Scientist: The target is a PD-(D/E)XK nuclease-like domain-containing protein from Hypocreomycetidae.

Target sequence: MVNFMPCSTAGLIDAYLPSSSVSKKVDFCIYIDPAHDDDNPPAESQSAVLNSRDQLPDGVINHTDYYPLRDRPIALSIETKRTGEGWDGATLQLSVWQAAHWRLLDLLNSDREDEPAPLPGFLPGIIIQGHGWYLVIATTENMKTVCWNKINIGSTDSVIGVYQIICGLQILRRWARDSYWPAFRRIILPMPT

Starting minibinder: MKTLLELIAEKDPSNEKERFYLAYEIIAQFFLLESMDPGKSIKVSDNITLRKDEDGDIVVKES

Predicted structure:
Amino acid sequence: MVNFMPCSTAGLIDAYLPSSSVSKKVDFCIYIDPAHDDDNPPAESQSAVLNSRDQLPDGVINHTDYYPLRDRPIALSIETKRTGEGWDGATLQLSVWQAAHWRLLDLLNSDREDEPAPLPGFLPGIIIQGHGWYLVIATTENMKTVCWNKINIGSTDSVIGVYQIICGLQILRRWARDSYWPAFRRIILPMPT
Amino acid sequence: MKTLLELIAEKDPSNEKERFYLAYEIIAQFFLLESMDPGKSIKVSDNITLRKDEDGDIVVKES
């Protein structure tokens, strides 16, 4: 149901770019696979994604045009810090990516024939700097991404640090399954009568 | 087979490509563990493993 994929060659779809922003990339995406939905009928989940995808820019369900993810909604994204790139640069890069993600969710919600569905309360992301793994949480306020804080999840230079990273990934996977996907499904499905 | 710390030690996090592959390996090992039945584990070091318990929680085991 939830899995990951490298996506470092994928850019943002222009329709979702914030004003005057340059397209940004991330290294990995954690995504929902509707074909393996454990909590709902997979055929219903697949049909909902396909129907919504066909009405979106570039015919993909995401804010990026990366073909392998065209039918697999992205829940969160992971960026590794490049050589010579400061923390502020990596944070800006992920912030632009997440702002585009919020714009996708807003577009999906605005295209509903029913009343608006609740959006997810936040979008998490991960920045990896050296050995350190950091959680970054973004919320939206009037189409602006507000970055709340940077939380050290753990570090790859010790056993306890690796354990902390694995536990953090488990929490985020559970959030993707139990919170993000239900909220996303509500947006792309008509209201039950 | 190599432990997770051995794989980490082979990578230089200041090198862009090696940092990418280190992150890939950690995430892949996580998803491998999550796909396993309860009681299965991955090795972090020679004497430390991460095991999936009966509730699906990840616990540290020392041998």

Colleague: Every structure here, and every gain or loss in binding, is a computational estimate rather than a measurement.

Scientist: Is the binder with I8Y, F20L and S45L an improvement over the start?

Colleague: No, a large predicted step backward. Y8 adds contact with target D157 and L45 settles against target V159, but L20, in the second helix, loses target F28. Giving up that aromatic pairing may outweigh the gains.

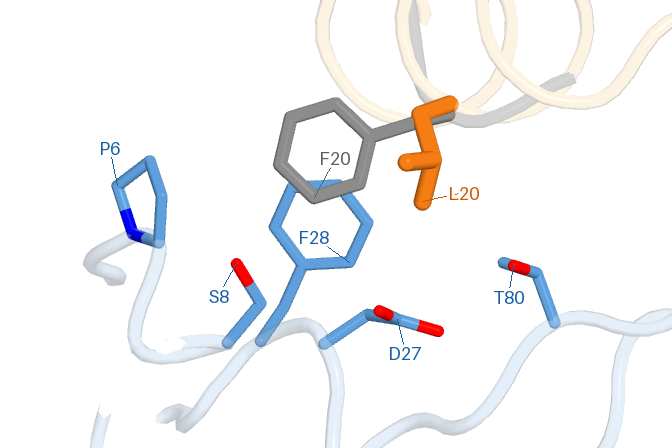
F20L near target D27, F28 and T80, with the old side chain gray, the new one orange and target residues blue. These views use one predicted model apiece and draw its polar contacts as dashes; some don't hold up in repeat predictions, and the text doesn't count them.

Scientist: Do A23I, A28Y and I58V make it bind better?

Colleague: No, predicted binding is far worse, with no reliable placement of the binder. Both helical alanines lie against target rings, A23 on F28 and A28 on F4, so larger side chains may not fit.

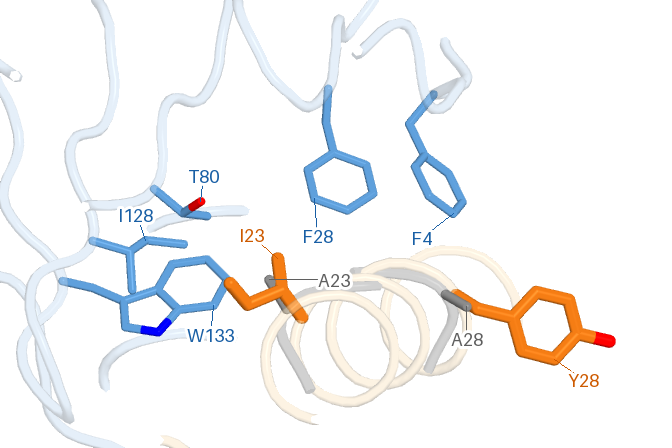
A23I and A28Y near target F4, F28 and W133.

Scientist: Does binding get worse or better with F20G, I26L and E34D?

Colleague: Worse, the prediction says. Glycine leaves position 20 hardly reaching target F28 and tends to loosen helices. L26 trades target T156 for I165 and I166, while D34 keeps the salt bridge to target R173 but loses Q170.

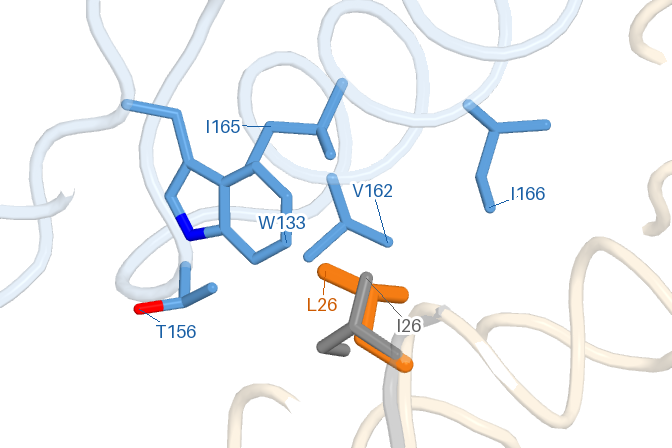
I26L among target W133, T156, I165 and I166.

Scientist: What is the expected effect of S14K, F20K and L32A?

Colleague: They are expected to diminish binding greatly. K20 forms a salt bridge with target D27 but abandons F28, so a charge pair seems a poor substitute for the ring. Neither K14 nor A32 holds a contact.

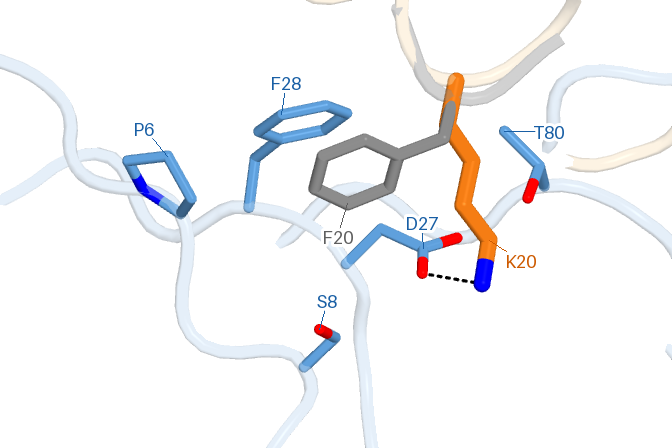
F20K beside target D27 and F28.

Scientist: Weaker or stronger with L5F, S14D and F30Y?

Colleague: Stronger, as modelled, and all three carry forward into the running best. In the first helix, F5 extends leucine's contact with target V159 to D157 and S158. The loop residue D14 hydrogen-bonds to target T83, which serine only grazed. Y30 lets go of target I166 but keeps L169, Q170 and R173. The credit can't be divided.

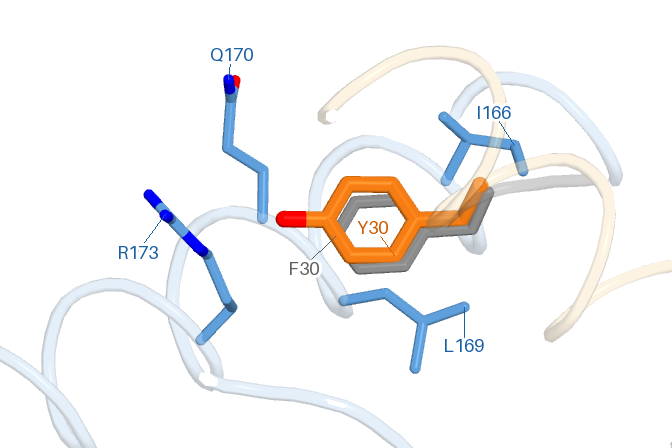
F30Y beside target I166, L169, Q170 and R173.

Scientist: Do Y30W, F31V and D57Q improve on the running best?

Colleague: No, they are a big computed setback. Binder F31 spans target V2, N3, F4 and I30, whereas valine reaches only F4, probably leaving a gap. W30 shifts from target Q170 to I30, and Q57 replaces a salt bridge to target R174 with a hydrogen bond.

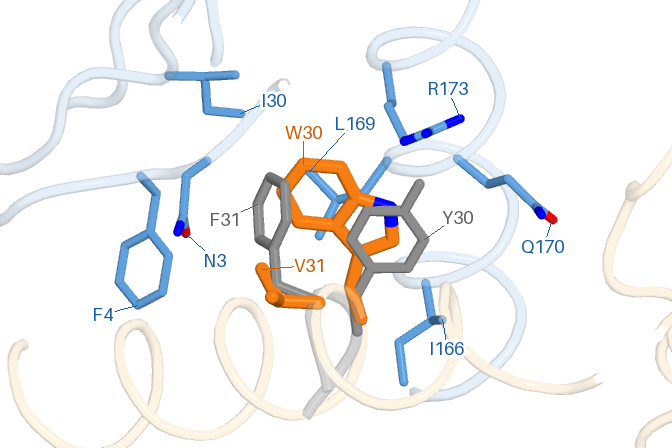
Y30W and F31V near target F4, I30, L169 and R173.

Scientist: Do F5Y, Y30W and F31I help it bind?

Colleague: No, modelled binding drops sharply. Y5 adds a hydrogen bond to the backbone of target D157, but W30 again loses target Q170, and I31 loses target V2 and I30. A branched side chain seems unable to cover the same area as the ring.

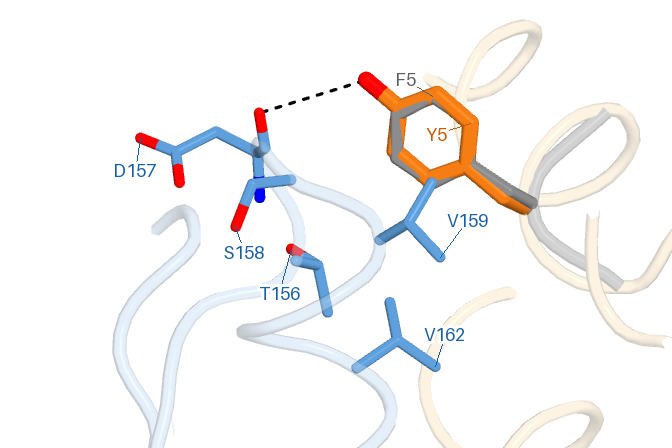
F5Y beside target D157, S158 and V159.

Scientist: Worse or better with L4Y, F20Y and I26V?

Colleague: Worse, by prediction. Y4 finds no lasting contact, and the shorter V26 keeps target W133 but loses T156. Y20 retains target D27 and F28, yet misses P6, which phenylalanine touches in the running best.

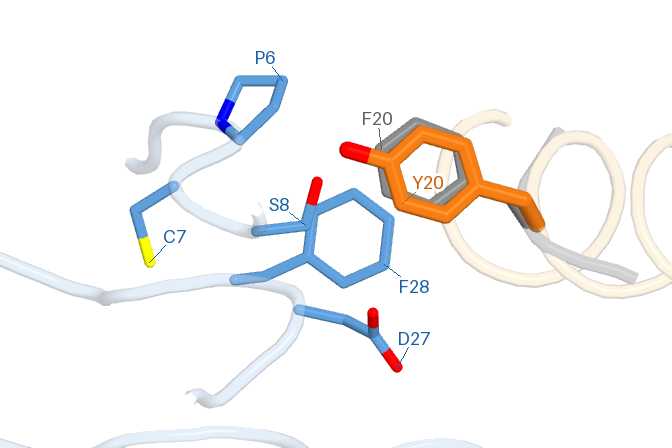
F20Y near target P6, D27 and F28.

Scientist: What should I expect from I8K, P13F and Y30W?

Colleague: Much weaker predicted binding, and no trustworthy model of the complex. Lysine puts a charge where I8 meets target T156 and V162, and phenylalanine replaces a rigid loop proline lying against target G130 and H131. Either could be disruptive, as could the bulk of W30.

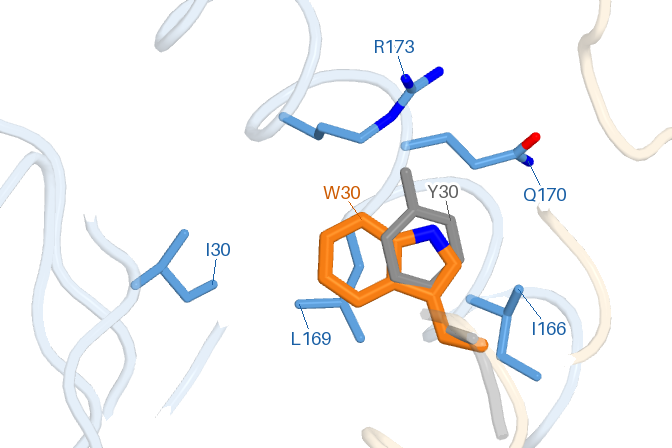
Y30W near target L169, Q170 and R173.

Scientist: Weaker or stronger with F20Y, I26L and Y30F?

Colleague: Weaker, computationally. Y20 again misses target P6, and L26 again trades target T156 for I165 and I166. F30 regains target I166 while giving up its hydroxyl. The contacts don't single out a cause.

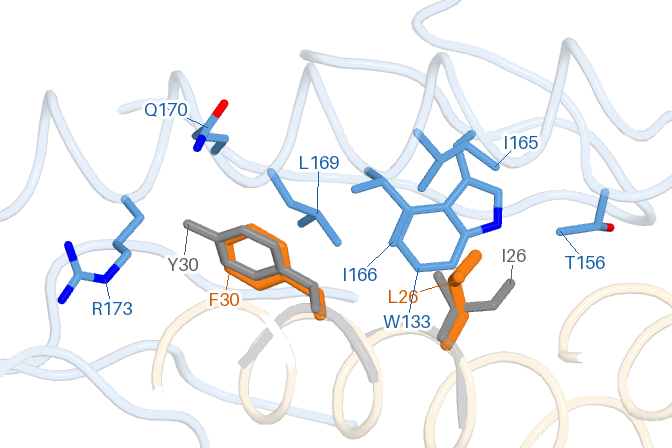
I26L and Y30F near target W133, I165, I166 and R173.

Scientist: Is the variant with R19M, A28S and E34D an improvement?

Colleague: Yes, a predicted improvement, and it becomes the running best. M19 moves from target T80 and K81 to I128 and G130, still touching R82. A neutral, flexible side chain plausibly suits this spot between a hydrophobic residue and a positive one. S28 stays on target F4, and D34 keeps the R173 salt bridge but drops the Q170 hydrogen bond. Binder P13 also gains hydrogen bonds to target T83. E34D appeared in a losing set too, so its own effect is unclear.

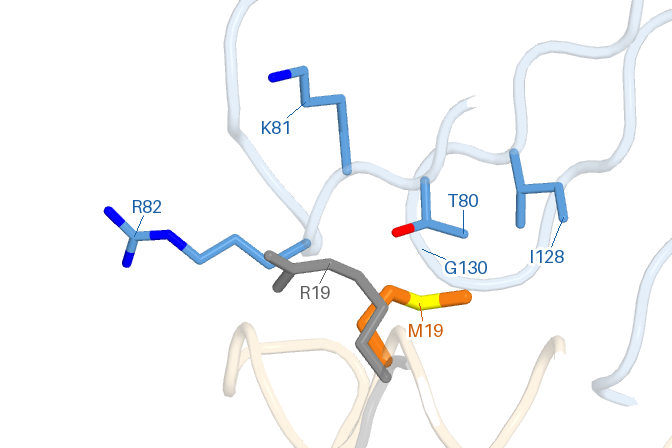
R19M among target K81, R82, I128 and G130.

Scientist: Do A23W, F31D and G56W strengthen binding?

Colleague: No, it is predicted to fall steeply, with no dependable docking position. W23 may crowd target F28, and D31 brings charge to a largely hydrophobic patch. W56 could distort the strand where glycine's backbone bonds to target Q170 and R174.

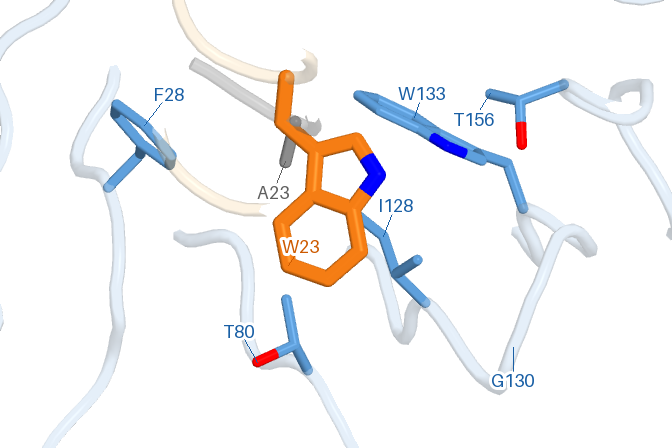
A23W near target F28, I128 and W133.

Scientist: Does binding get worse or better with L4F, I8L and I48L?

Colleague: Far worse, according to the model. F4 in the binder loses target V162, L8 only brushes it, and L48 loses target V159. All three remain hydrophobic, which suggests that shape matters around these valines.

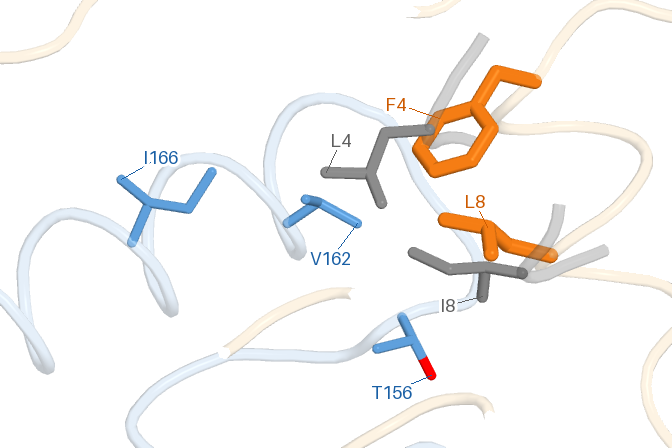
I8L and L4F near target T156, V162 and I166.

Scientist: What is the expected effect of N15A, A23F and Y30W?

Colleague: A large expected loss. A15 gives up only a faint contact. F23 touches more of the target, adding F4, I78 and W133, but binder P13 loses its bonds to target T83, so the bulk may displace the binder. W30 also forfeits the hydrogen bond that tyrosine makes to target R173.

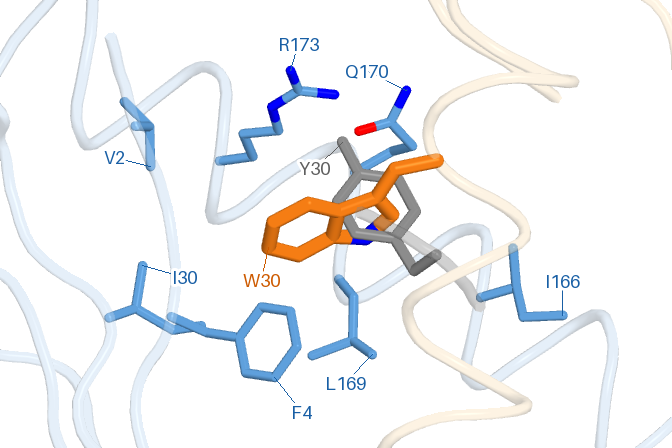
Y30W near target I30, Q170 and R173.

Scientist: Weaker or stronger with S45F alone?

Colleague: Much weaker, as predicted. Serine, on the first strand, rests on target V159, while phenylalanine merely skims V162. Binder F5 also loses target D157, S158 and V159, so the new ring probably upsets its neighbour's packing.

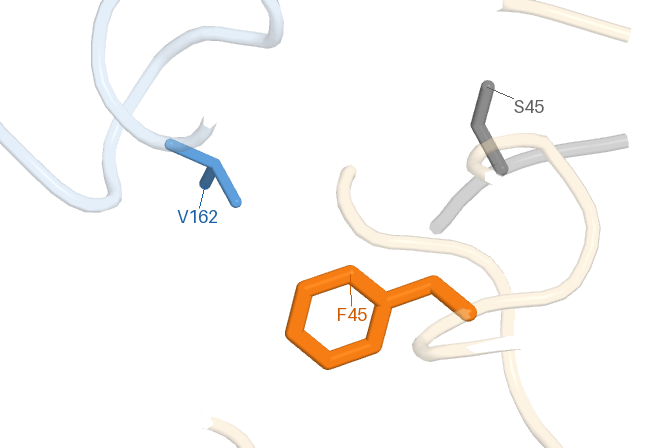
S45F near target V162, with the old binder laid onto the new pose.

Scientist: Do L4I, F5Y and I48Y beat the running best?

Colleague: No, they are a major step backward in the prediction. Binder I4 hardly reaches target V162, Y5 loses target D157, and Y48 simply keeps target V159. Binder I8 also leaves V162, so the first helix may be seated less snugly.

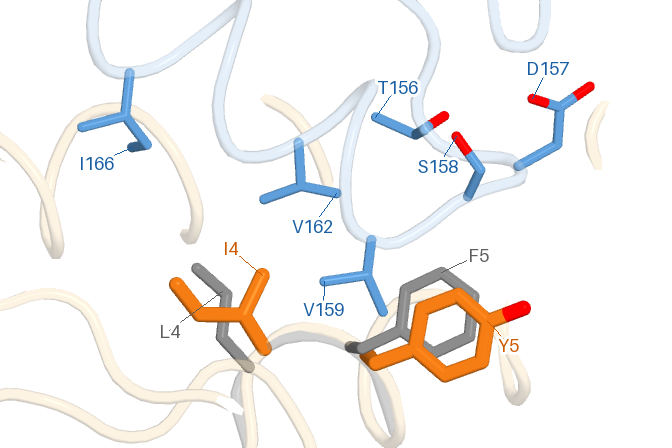
F5Y and L4I near target D157, V159 and V162.

Scientist: Does V44L make the binder bind better?

Colleague: Yes, predicted binding goes up, and the mutation is kept. On the first strand, valine touches only target V162, whereas leucine also reaches V159, and binder F5 gains V162. The extra carbon probably fills out this hydrophobic cluster.

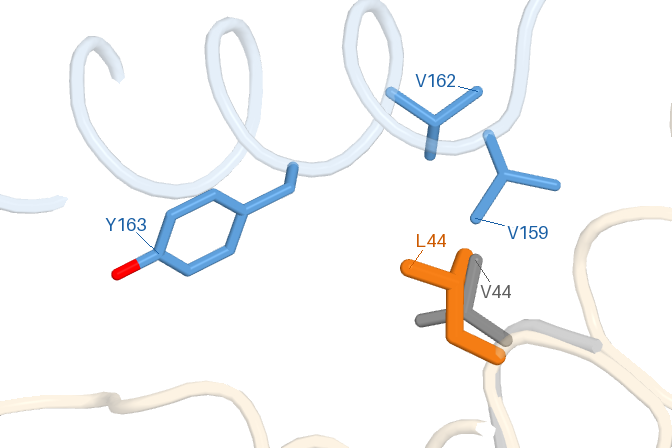
V44L beside target V159, V162 and Y163.

Scientist: Which design is best overall?

Colleague: The one carrying L5F, S14D, R19M, A28S, F30Y, E34D and V44L. It is predicted to bind far better than the start, with a confidently modelled interface.

Final sequence: MKTLFELIAEKDPDNEKEMFYLAYEIISQYFLLDSMDPGKSIKLSDNITLRKDEDGDIVVKES

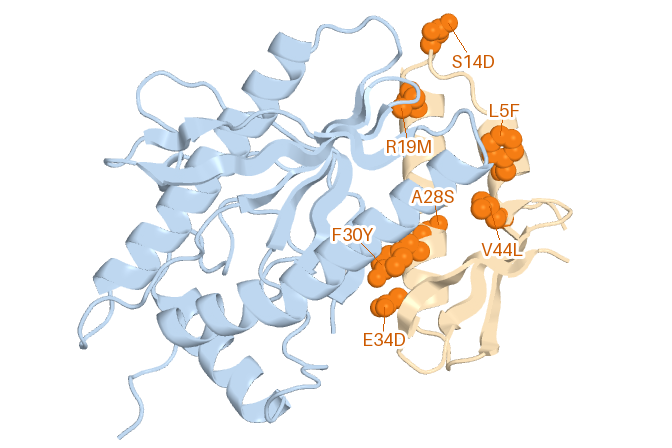
The final complex, with the target pale blue, the binder pale orange and side chains that differ from the start as orange spheres.

Scientist: So what does this target want from a binder?

Colleague: The predictions favor a second helix with well-fitted hydrophobic side chains: F20 and Y24 on target F28, I26 and I27 on W133, and F31 across V2, N3, F4 and I30. Positions 23 and 28 do best small, and the preferred design has methionine at 19 and tyrosine at 30. Binder F5, I8 and L44 cover the region around target V159 and V162, while L50, I58 and V60 meet Y163 and I166.

The favored polar contacts join binder P13 and D14 to target T83, and the acidic D34 and D57 to target R173 and R174.

The predictions argue against replacing F20 or F31, enlarging A23, or putting tryptophan at 30 or phenylalanine at 45. Only S45F and V44L are tested alone, so the other preferences are inferences from mutations made together.